Client: The target is a peptidylprolyl isomerase from Euteleostomi: MGVDLETISPGDGRTFPKKGQTCVVHYTGMLQNGRKFDSSRDRNKPFKFKIGRQEVIKGWEEGVAQMSLGQRAKLTCSPDVAYGATGHPGVIPPNATLIFDVELIRIE

The starting nanobody is: EVQLLESGGGLVQPGGSLRLSCAASGFTVRLYYMSWVRQAPGKGPEWVSGISAGEGSTYYADSVKGRFTISRDNSKNTLYLQMNSLRAEDTAVYYCARHILVKPPSYDGSYYRGQGTLVTVSS

The two are predicted to dock like this:
């Protein structure tokens, strides 16, 4: 499986994002060694994206769709649902597994 | 609106030094992963250096390690690249860039850059 989801804090268990809705999240992205590479929490500004529109990496498309409103979860994204063999030079190595702490704050 | 304006390029002899600046407006530099990317004549873009949001961890391409230093001045909302021990192969247009790394590389808005500043290293 390309993305693995582990609940940190449960959501409502009933309200899930549907294709085309805007998900409002806070996230922290890390390499497996714990090195942070991006965070909306550092910006003190939630990140918004429309799910199902390829606005985020595939691991987020698949992982956030499984989260209910209010849930905070750890998403572990294998390279095939993240940046693959290319990575992002200087930040994301080739074939890197990425770990995201994601909180689904609101669906709009 | 997001704007990035690079400056400080010029003609310099091998072994010389230059300091590039990137004045940012429309966003706070400290809050984003920022980078320098260069493009030599007839070649594709090459990532040079990056600095993380917040704490400011720095990263360098192997070709520039030990010679270039990325930094930022948060009070001026400005990114810098100090380039020492310059070589002819460092000749390029240098761009500063802002990244949002959760977005796919091909998605619009995942990457912004300025118009660039030319560095020519020649005898």
């Amino acid at each position: 499986m390309g993305v693995d989801l582990e609940t940190i804090s449960p959501g409502d268990g009933r309200t899930f994002p549907k294709k085309g809705q805007t998900c409002v999240v806070h996230y922290t992205g890390m390499l497996q060694n714990g090195r942070k590479f991006d965070s909306s929490r550092d910006r003190n500004k939630p990140f918004k994206f429309k799910i199902g529109r390829q606005e985020v990496i595939k691991g987020w498309e698949e992982g956030v769709a499984q989260m209910s409103l209010g849930q905070r979860a750890k998403l572990t994204c294998s390279p095939d649902v993240a940046y693959g063999a290319t990575g992002h030079p200087g930040v994301i190595p080739p074939n890197a597994t990425l770990i995201f702490d994601v909180e689904l704050i609101r669906i709009e | 609106e997001v704007q990035l304006l690079e400056s400080g390029g010029g003609l310099v002899q091998p072994g010389g030094s230059l300091r590039l600046s990137c004045a940012a407006s429309g966003f706070t530099v400290r809050l984003y992963y920022m980078s320098w990317v260069r493009q030599a004549p007839g070649k594709g873009p090459e990532w040079v250096s990056g600095i993380s949001a917040g704490e400011g961890s720095t990263y360098y391409a192997d070709s520039v390690k030990g010679r270039f230093t990325i930094s930022r001045d948060n009070s001026k909302n400005t990114l810098y690249l100090q380039m020492n021990s310059l070589r002819a192969e460092d000749t390029a247009v240098y761009y500063c860039a802002r990244h949002i790394l959760v977005k796919p590389p091909s998605y619009d808005g995942s990457y912004y850059r300025g118009q660039g500043t030319l560095v020519t290293v020649s005898s």

Consultant: All structures and outcomes here are computed, not measured by experiment.

Client: If we introduced leucine 31 to tryptophan, numbering sequentially along each chain, should we expect the binder to improve?

Consultant: No, expect no meaningful change. The starting design has no reliable pose. This candidate has one, with Trp31 in CDR1 against target Asp42 and Arg43, but the start remains the running best.

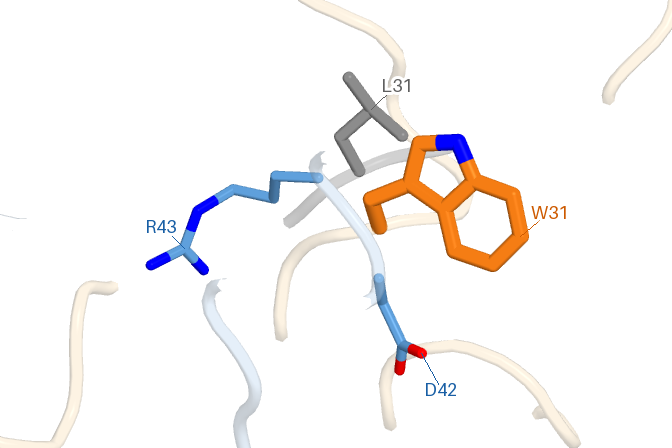
Leucine 31 to tryptophan beside target Asp42 and Arg43, with the old side chain gray, the new orange and target residues blue. Only one of the repeated predictions is pictured each time, with dashes for its possible hydrogen bonds; the description keeps to bonds found in a majority of the models.

Client: Does leucine 31 to glutamate with lysine 103 to methionine improve binding, or is it a liability?

Consultant: Neither; it's predicted to be neutral, and isn't kept. Glu31 rests against target Arg43, while Met103 in CDR3 meets target Phe47 and hydrogen-bonds through its backbone to target Tyr83.

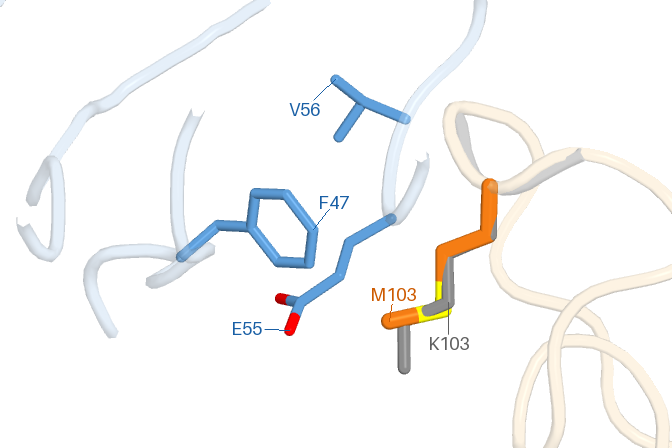
Lysine 103 to methionine near target Phe47, Glu55 and Val56.

Client: I need a binder at least as good as the running best. Does leucine 101 to tyrosine with valine 102 to histidine clear that bar?

Consultant: No, it's predicted to fall short. The binder has no dependable placement with or without these CDR3 mutations, so contacts cannot explain the decline.

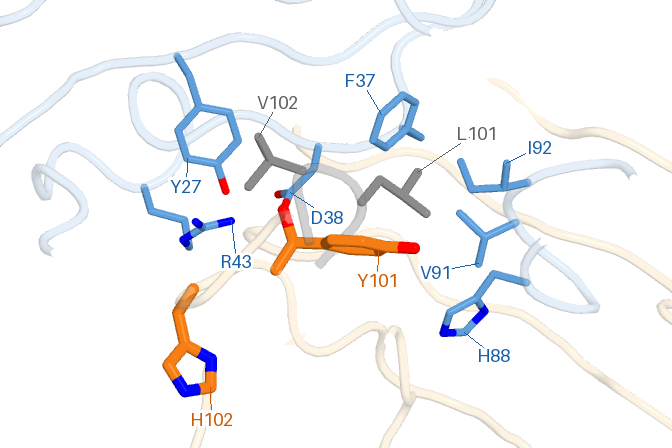
Leucine 101 to tyrosine and valine 102 to histidine near target Tyr27, Phe37 and His88, with the old binder overlaid on the new pose.

Client: Were the binder to carry glycine 54 to tyrosine and proline 105 to leucine, how would it fare?

Consultant: Likely better, and this becomes the running best. In a now credible pose, Tyr54 in CDR2 lies against target Lys36 and Asp42, hydrogen-bonding to the latter. Leu105 in CDR3 meets the rings of target Tyr83 and His88. Both plausibly add buried surface, though this candidate cannot separate their contributions.

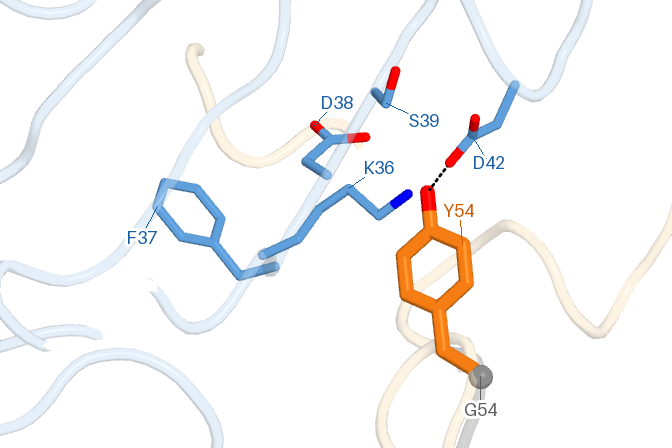
Glycine 54 to tyrosine near target Lys36 and Asp42, with the old binder overlaid on the new pose.

Client: Rate valine 102 to tyrosine as positive, negative or null for affinity.

Consultant: Strongly negative, the predictions say. Binder Val102 sits among target Tyr27, Phe47, Trp60 and Phe100, its backbone hydrogen-bonded to that of target Ile57. With tyrosine, no reliable pose remains. Its long, polar-tipped side chain probably overfills this aromatic pocket, so valine stays.

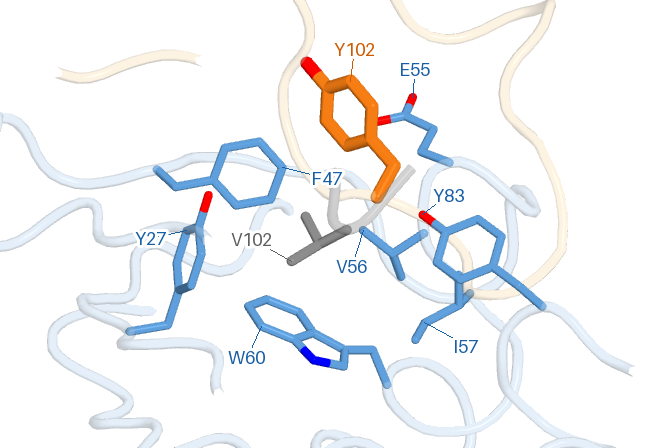
Valine 102 to tyrosine, overlaid on the earlier pose, among target Tyr27, Phe47 and Trp60.

Client: Characterise the binding outcome of leucine 31 to glutamate alone.

Consultant: Impaired binding is predicted, so leucine stays. Leu31 touches target Asp42 and Arg43; glutamate keeps only Arg43, perhaps repelled by Asp42. Binder Tyr54 loses target Lys36 and shifts its hydrogen bond to Asp42's backbone, while binder Tyr33 loses its bond to target Pro89. The earlier neutral pair included this mutation, but had no settled interface to disturb.

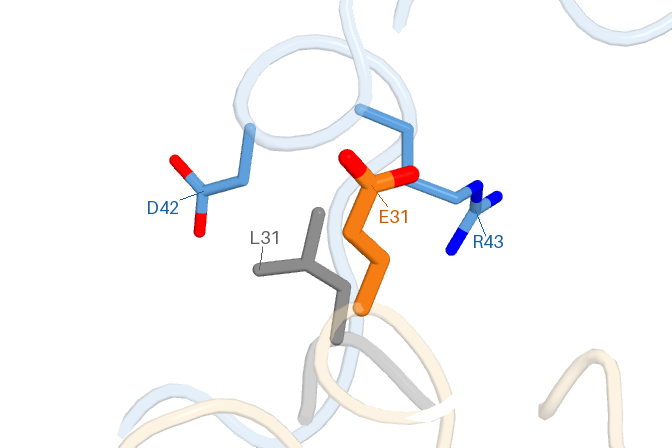
Leucine 31 to glutamate beside target Asp42 and Arg43.

Client: If we introduced tyrosine 32 to phenylalanine, should we expect improvement?

Consultant: No, expect no meaningful change. This CDR1 ring still leans on target Arg43 after losing its hydrogen bond there, suggesting the hydroxyl adds little. Tyrosine stays.

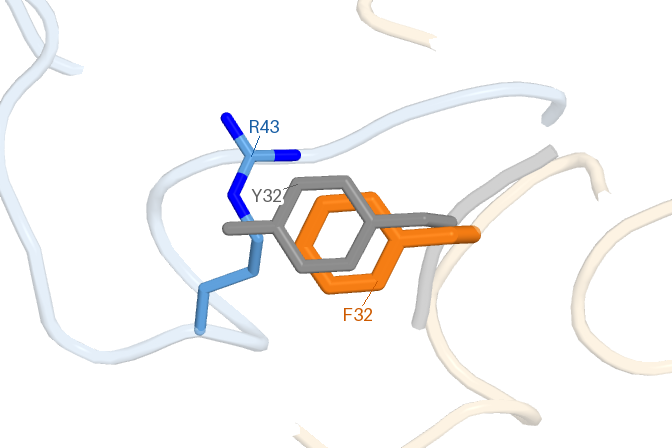
Tyrosine 32 to phenylalanine beside target Arg43.

Client: Does leucine 101 to asparagine with tyrosine 107 to threonine improve binding, or is it a liability?

Consultant: It's a large predicted liability, and the pose becomes uncertain. Binder Leu101 nestles against target Phe37, His88 and Val91, with backbone hydrogen bonds to target Asp38 and Tyr83. Tyr107, also in CDR3, contacts target Glu55. Putting polar asparagine in a largely hydrophobic site is a plausible cause, but neither mutation is isolated.

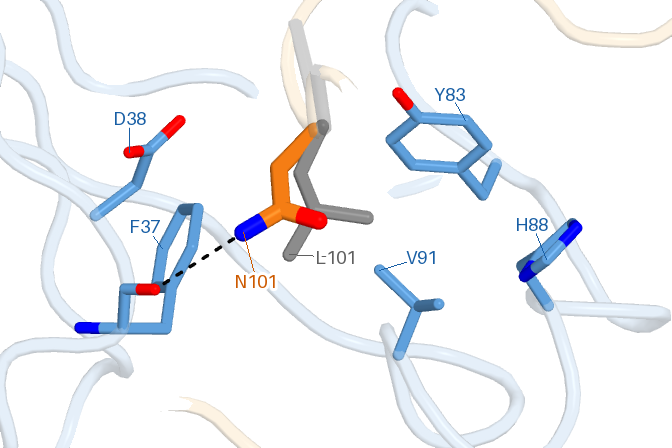
Leucine 101 to asparagine among target Phe37, His88 and Val91.

Client: I need to at least equal the running best. Does tyrosine 59 to phenylalanine clear that bar?

Consultant: Yes, it's predicted to match it, without replacing it. Either ring at this CDR2 position covers target Gly90, so the hydroxyl seems dispensable.

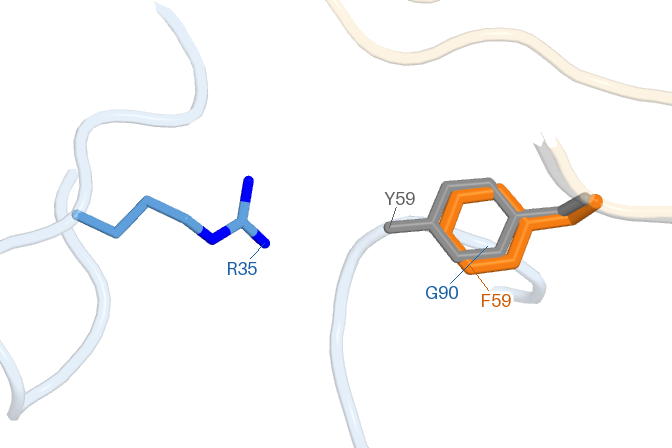
Tyrosine 59 to phenylalanine near target Arg35 and Gly90.

Client: Were the binder to carry tyrosine 59 to isoleucine and valine 102 to phenylalanine, how would it fare?

Consultant: Likely worse than the running best. Ile59 adds target Pro89, and Phe102 keeps valine's contacts while adding target Val56 and a backbone hydrogen bond to target Tyr83. However, binder Lys103 loses target Phe47 and Tyr83, and binder Pro104 loses Val56. The larger ring may displace its loop neighbours, though Ile59 could share the blame.

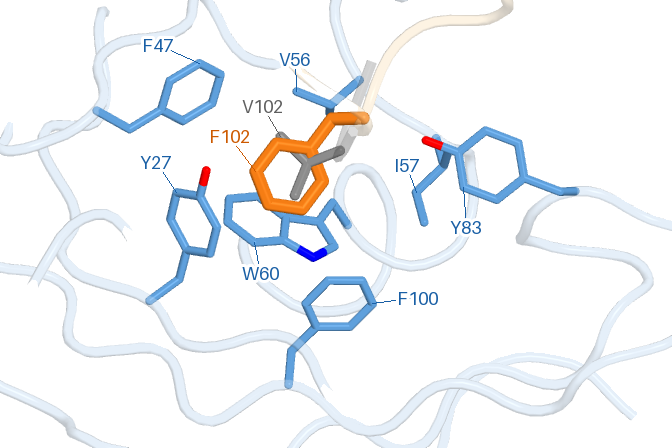
Valine 102 to phenylalanine among target Tyr27, Phe47, Val56 and Trp60.

Client: Rate tyrosine 54 to glycine with lysine 103 to leucine for affinity.

Consultant: Negative, by prediction. Leu103 preserves lysine's contacts with target Phe47 and Tyr83, but Gly54 gives up target Lys36 and Asp42. Binder Leu31 also loses Asp42, and binder Glu55 its salt bridge to target Arg35, although binder His99 gains target His88. That suggests Tyr54 supports this side of the interface, without clearing Leu103.

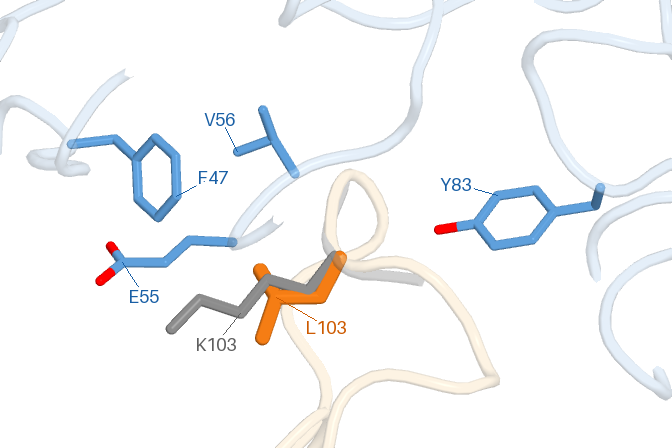
Lysine 103 to leucine near target Phe47, Glu55 and Tyr83.

Client: Characterise the outcome of tyrosine 54 to arginine with tyrosine 107 to phenylalanine.

Consultant: Impaired binding is expected. Arg54 forms a salt bridge with target Asp42 and hydrogen-bonds to its backbone, but loses target Lys36. Phe107 no longer holds target Glu55, and binder Leu31 loses Asp42. The new charge pair apparently cannot offset those losses, so both tyrosines stay.

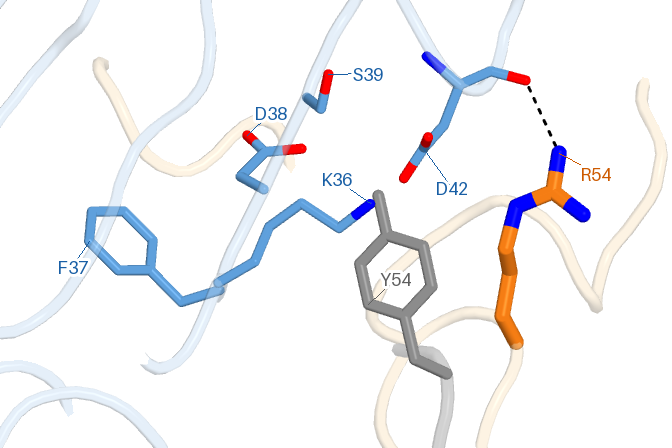
Tyrosine 54 to arginine near target Lys36 and Asp42.

Client: If we introduced serine 52 to alanine, should we expect improvement?

Consultant: No, expect essentially the same result. Ser52 in CDR2 has no lasting target contact, and alanine only grazes target Arg35, so little seems at stake. Serine stays.

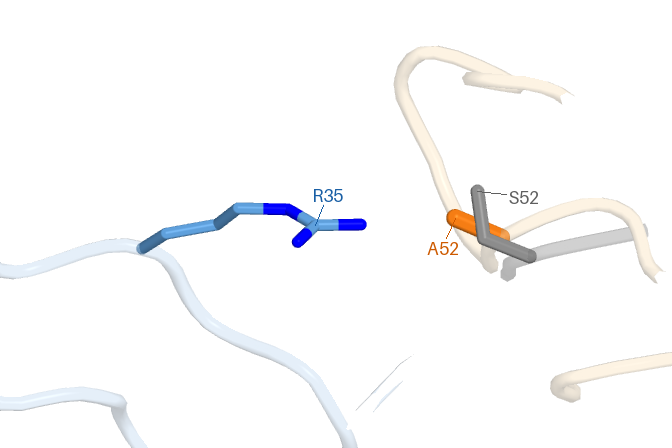
Serine 52 to alanine near target Arg35.

Client: Does histidine 99 to tyrosine with tyrosine 107 to arginine help binding, or is it a liability?

Consultant: Neither; it's modelled as neutral. Tyr99 in CDR3 settles against target His88, which histidine only brushes. Arg107 keeps target Glu55 and hydrogen-bonds to the backbone of target Arg53. These extra contacts bring no evident benefit, and the running best stands.

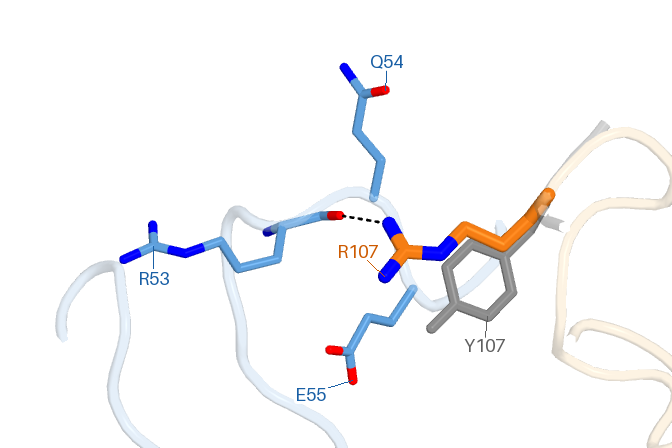
Tyrosine 107 to arginine near target Arg53, Gln54 and Glu55.

Client: I need something no worse than the running best. Does lysine 103 to arginine qualify?

Consultant: Yes, it's predicted to surpass it by far, and becomes the running best. Arginine keeps the contact with target Phe47 and the backbone bond to target Tyr83. It adds a salt bridge to target Glu55 and hydrogen bonds to the backbones of target Lys48 and Glu55. Binder His99 also closes onto target His88. Since lysine is equally charged, the gain probably reflects arginine's reach and its ability to donate hydrogen bonds in several directions.

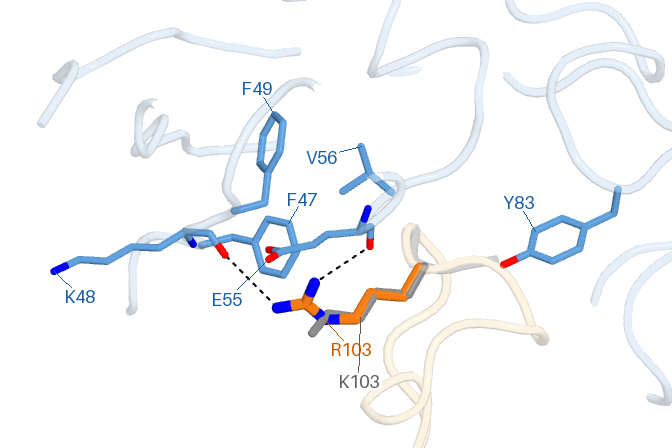
Lysine 103 to arginine among target Phe47, Lys48, Glu55 and Tyr83.

Client: Were the binder to carry tyrosine 107 to histidine, how would it fare?

Consultant: Likely on par with the running best, which stays. Either ring rests on target Glu55. Hydrogen bonds from binder Leu101 to target Asp38 and binder Arg103 to target Lys48 disappear, suggesting neither is essential.

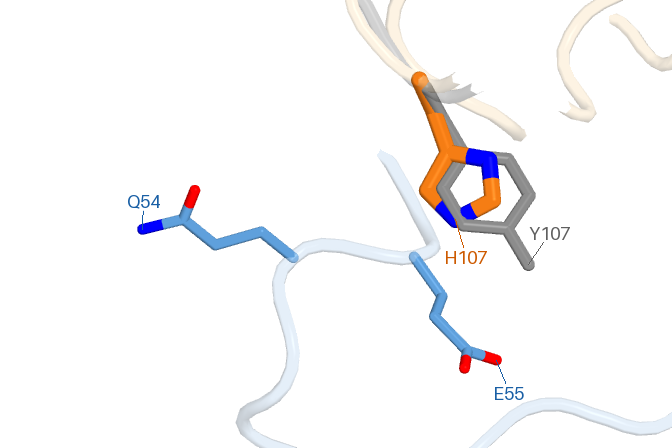
Tyrosine 107 to histidine beside target Gln54 and Glu55.

Client: Rate tyrosine 59 to asparagine as positive, negative or null for affinity.

Consultant: Positive, by prediction, and it is carried forward. Asn59 touches target Gly90 just as tyrosine does, while binder Leu101 gains packing against target Asp38. A smaller polar residue may let the binder settle differently, but the contacts don't clearly explain the gain.

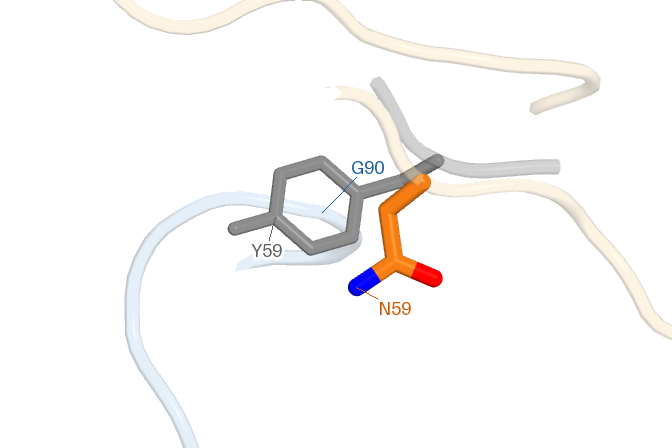
Tyrosine 59 to asparagine beside target Gly90.

Client: Which design is best overall?

Consultant: This one: EVQLLESGGGLVQPGGSLRLSCAASGFTVRLYYMSWVRQAPGKGPEWVSGISAYEGSTNYADSVKGRFTISRDNSKNTLYLQMNSLRAEDTAVYYCARHILVRPLSYDGSYYRGQGTLVTVSS

It carries glycine 54 to tyrosine, tyrosine 59 to asparagine, lysine 103 to arginine and proline 105 to leucine. It is predicted to be far better than the start, with a confidently modelled interface.

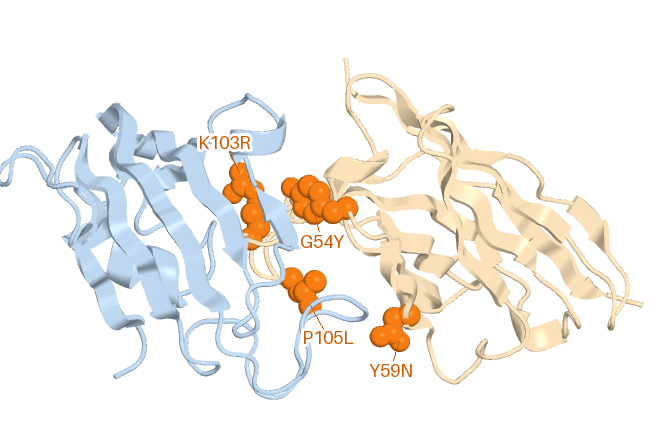
The final complex, with the target pale blue, the binder pale orange and side chains that differ from the start as orange spheres.

Client: What does this target want from a binder?

Consultant: The predictions favor a CDR3 fitted to the target's aromatic pocket: hydrophobic Leu101 against target Phe37 and Val91, compact Val102 by target Trp60, and Leu105 against target Tyr83 and His88. The clearest single gain is Arg103, reaching target Glu55.

Around that core, they favor binder Tyr54 and Leu31 along target Lys36, Asp42 and Arg43, and small, polar Asn59 by target Gly90. Binder positions 32, 52 and 107 tolerate phenylalanine, alanine and histidine respectively.

They argue against rings at binder position 102, especially tyrosine, and glutamate at 31. Replacing Leu101 or Tyr54 also looks risky, although that evidence comes from paired mutations.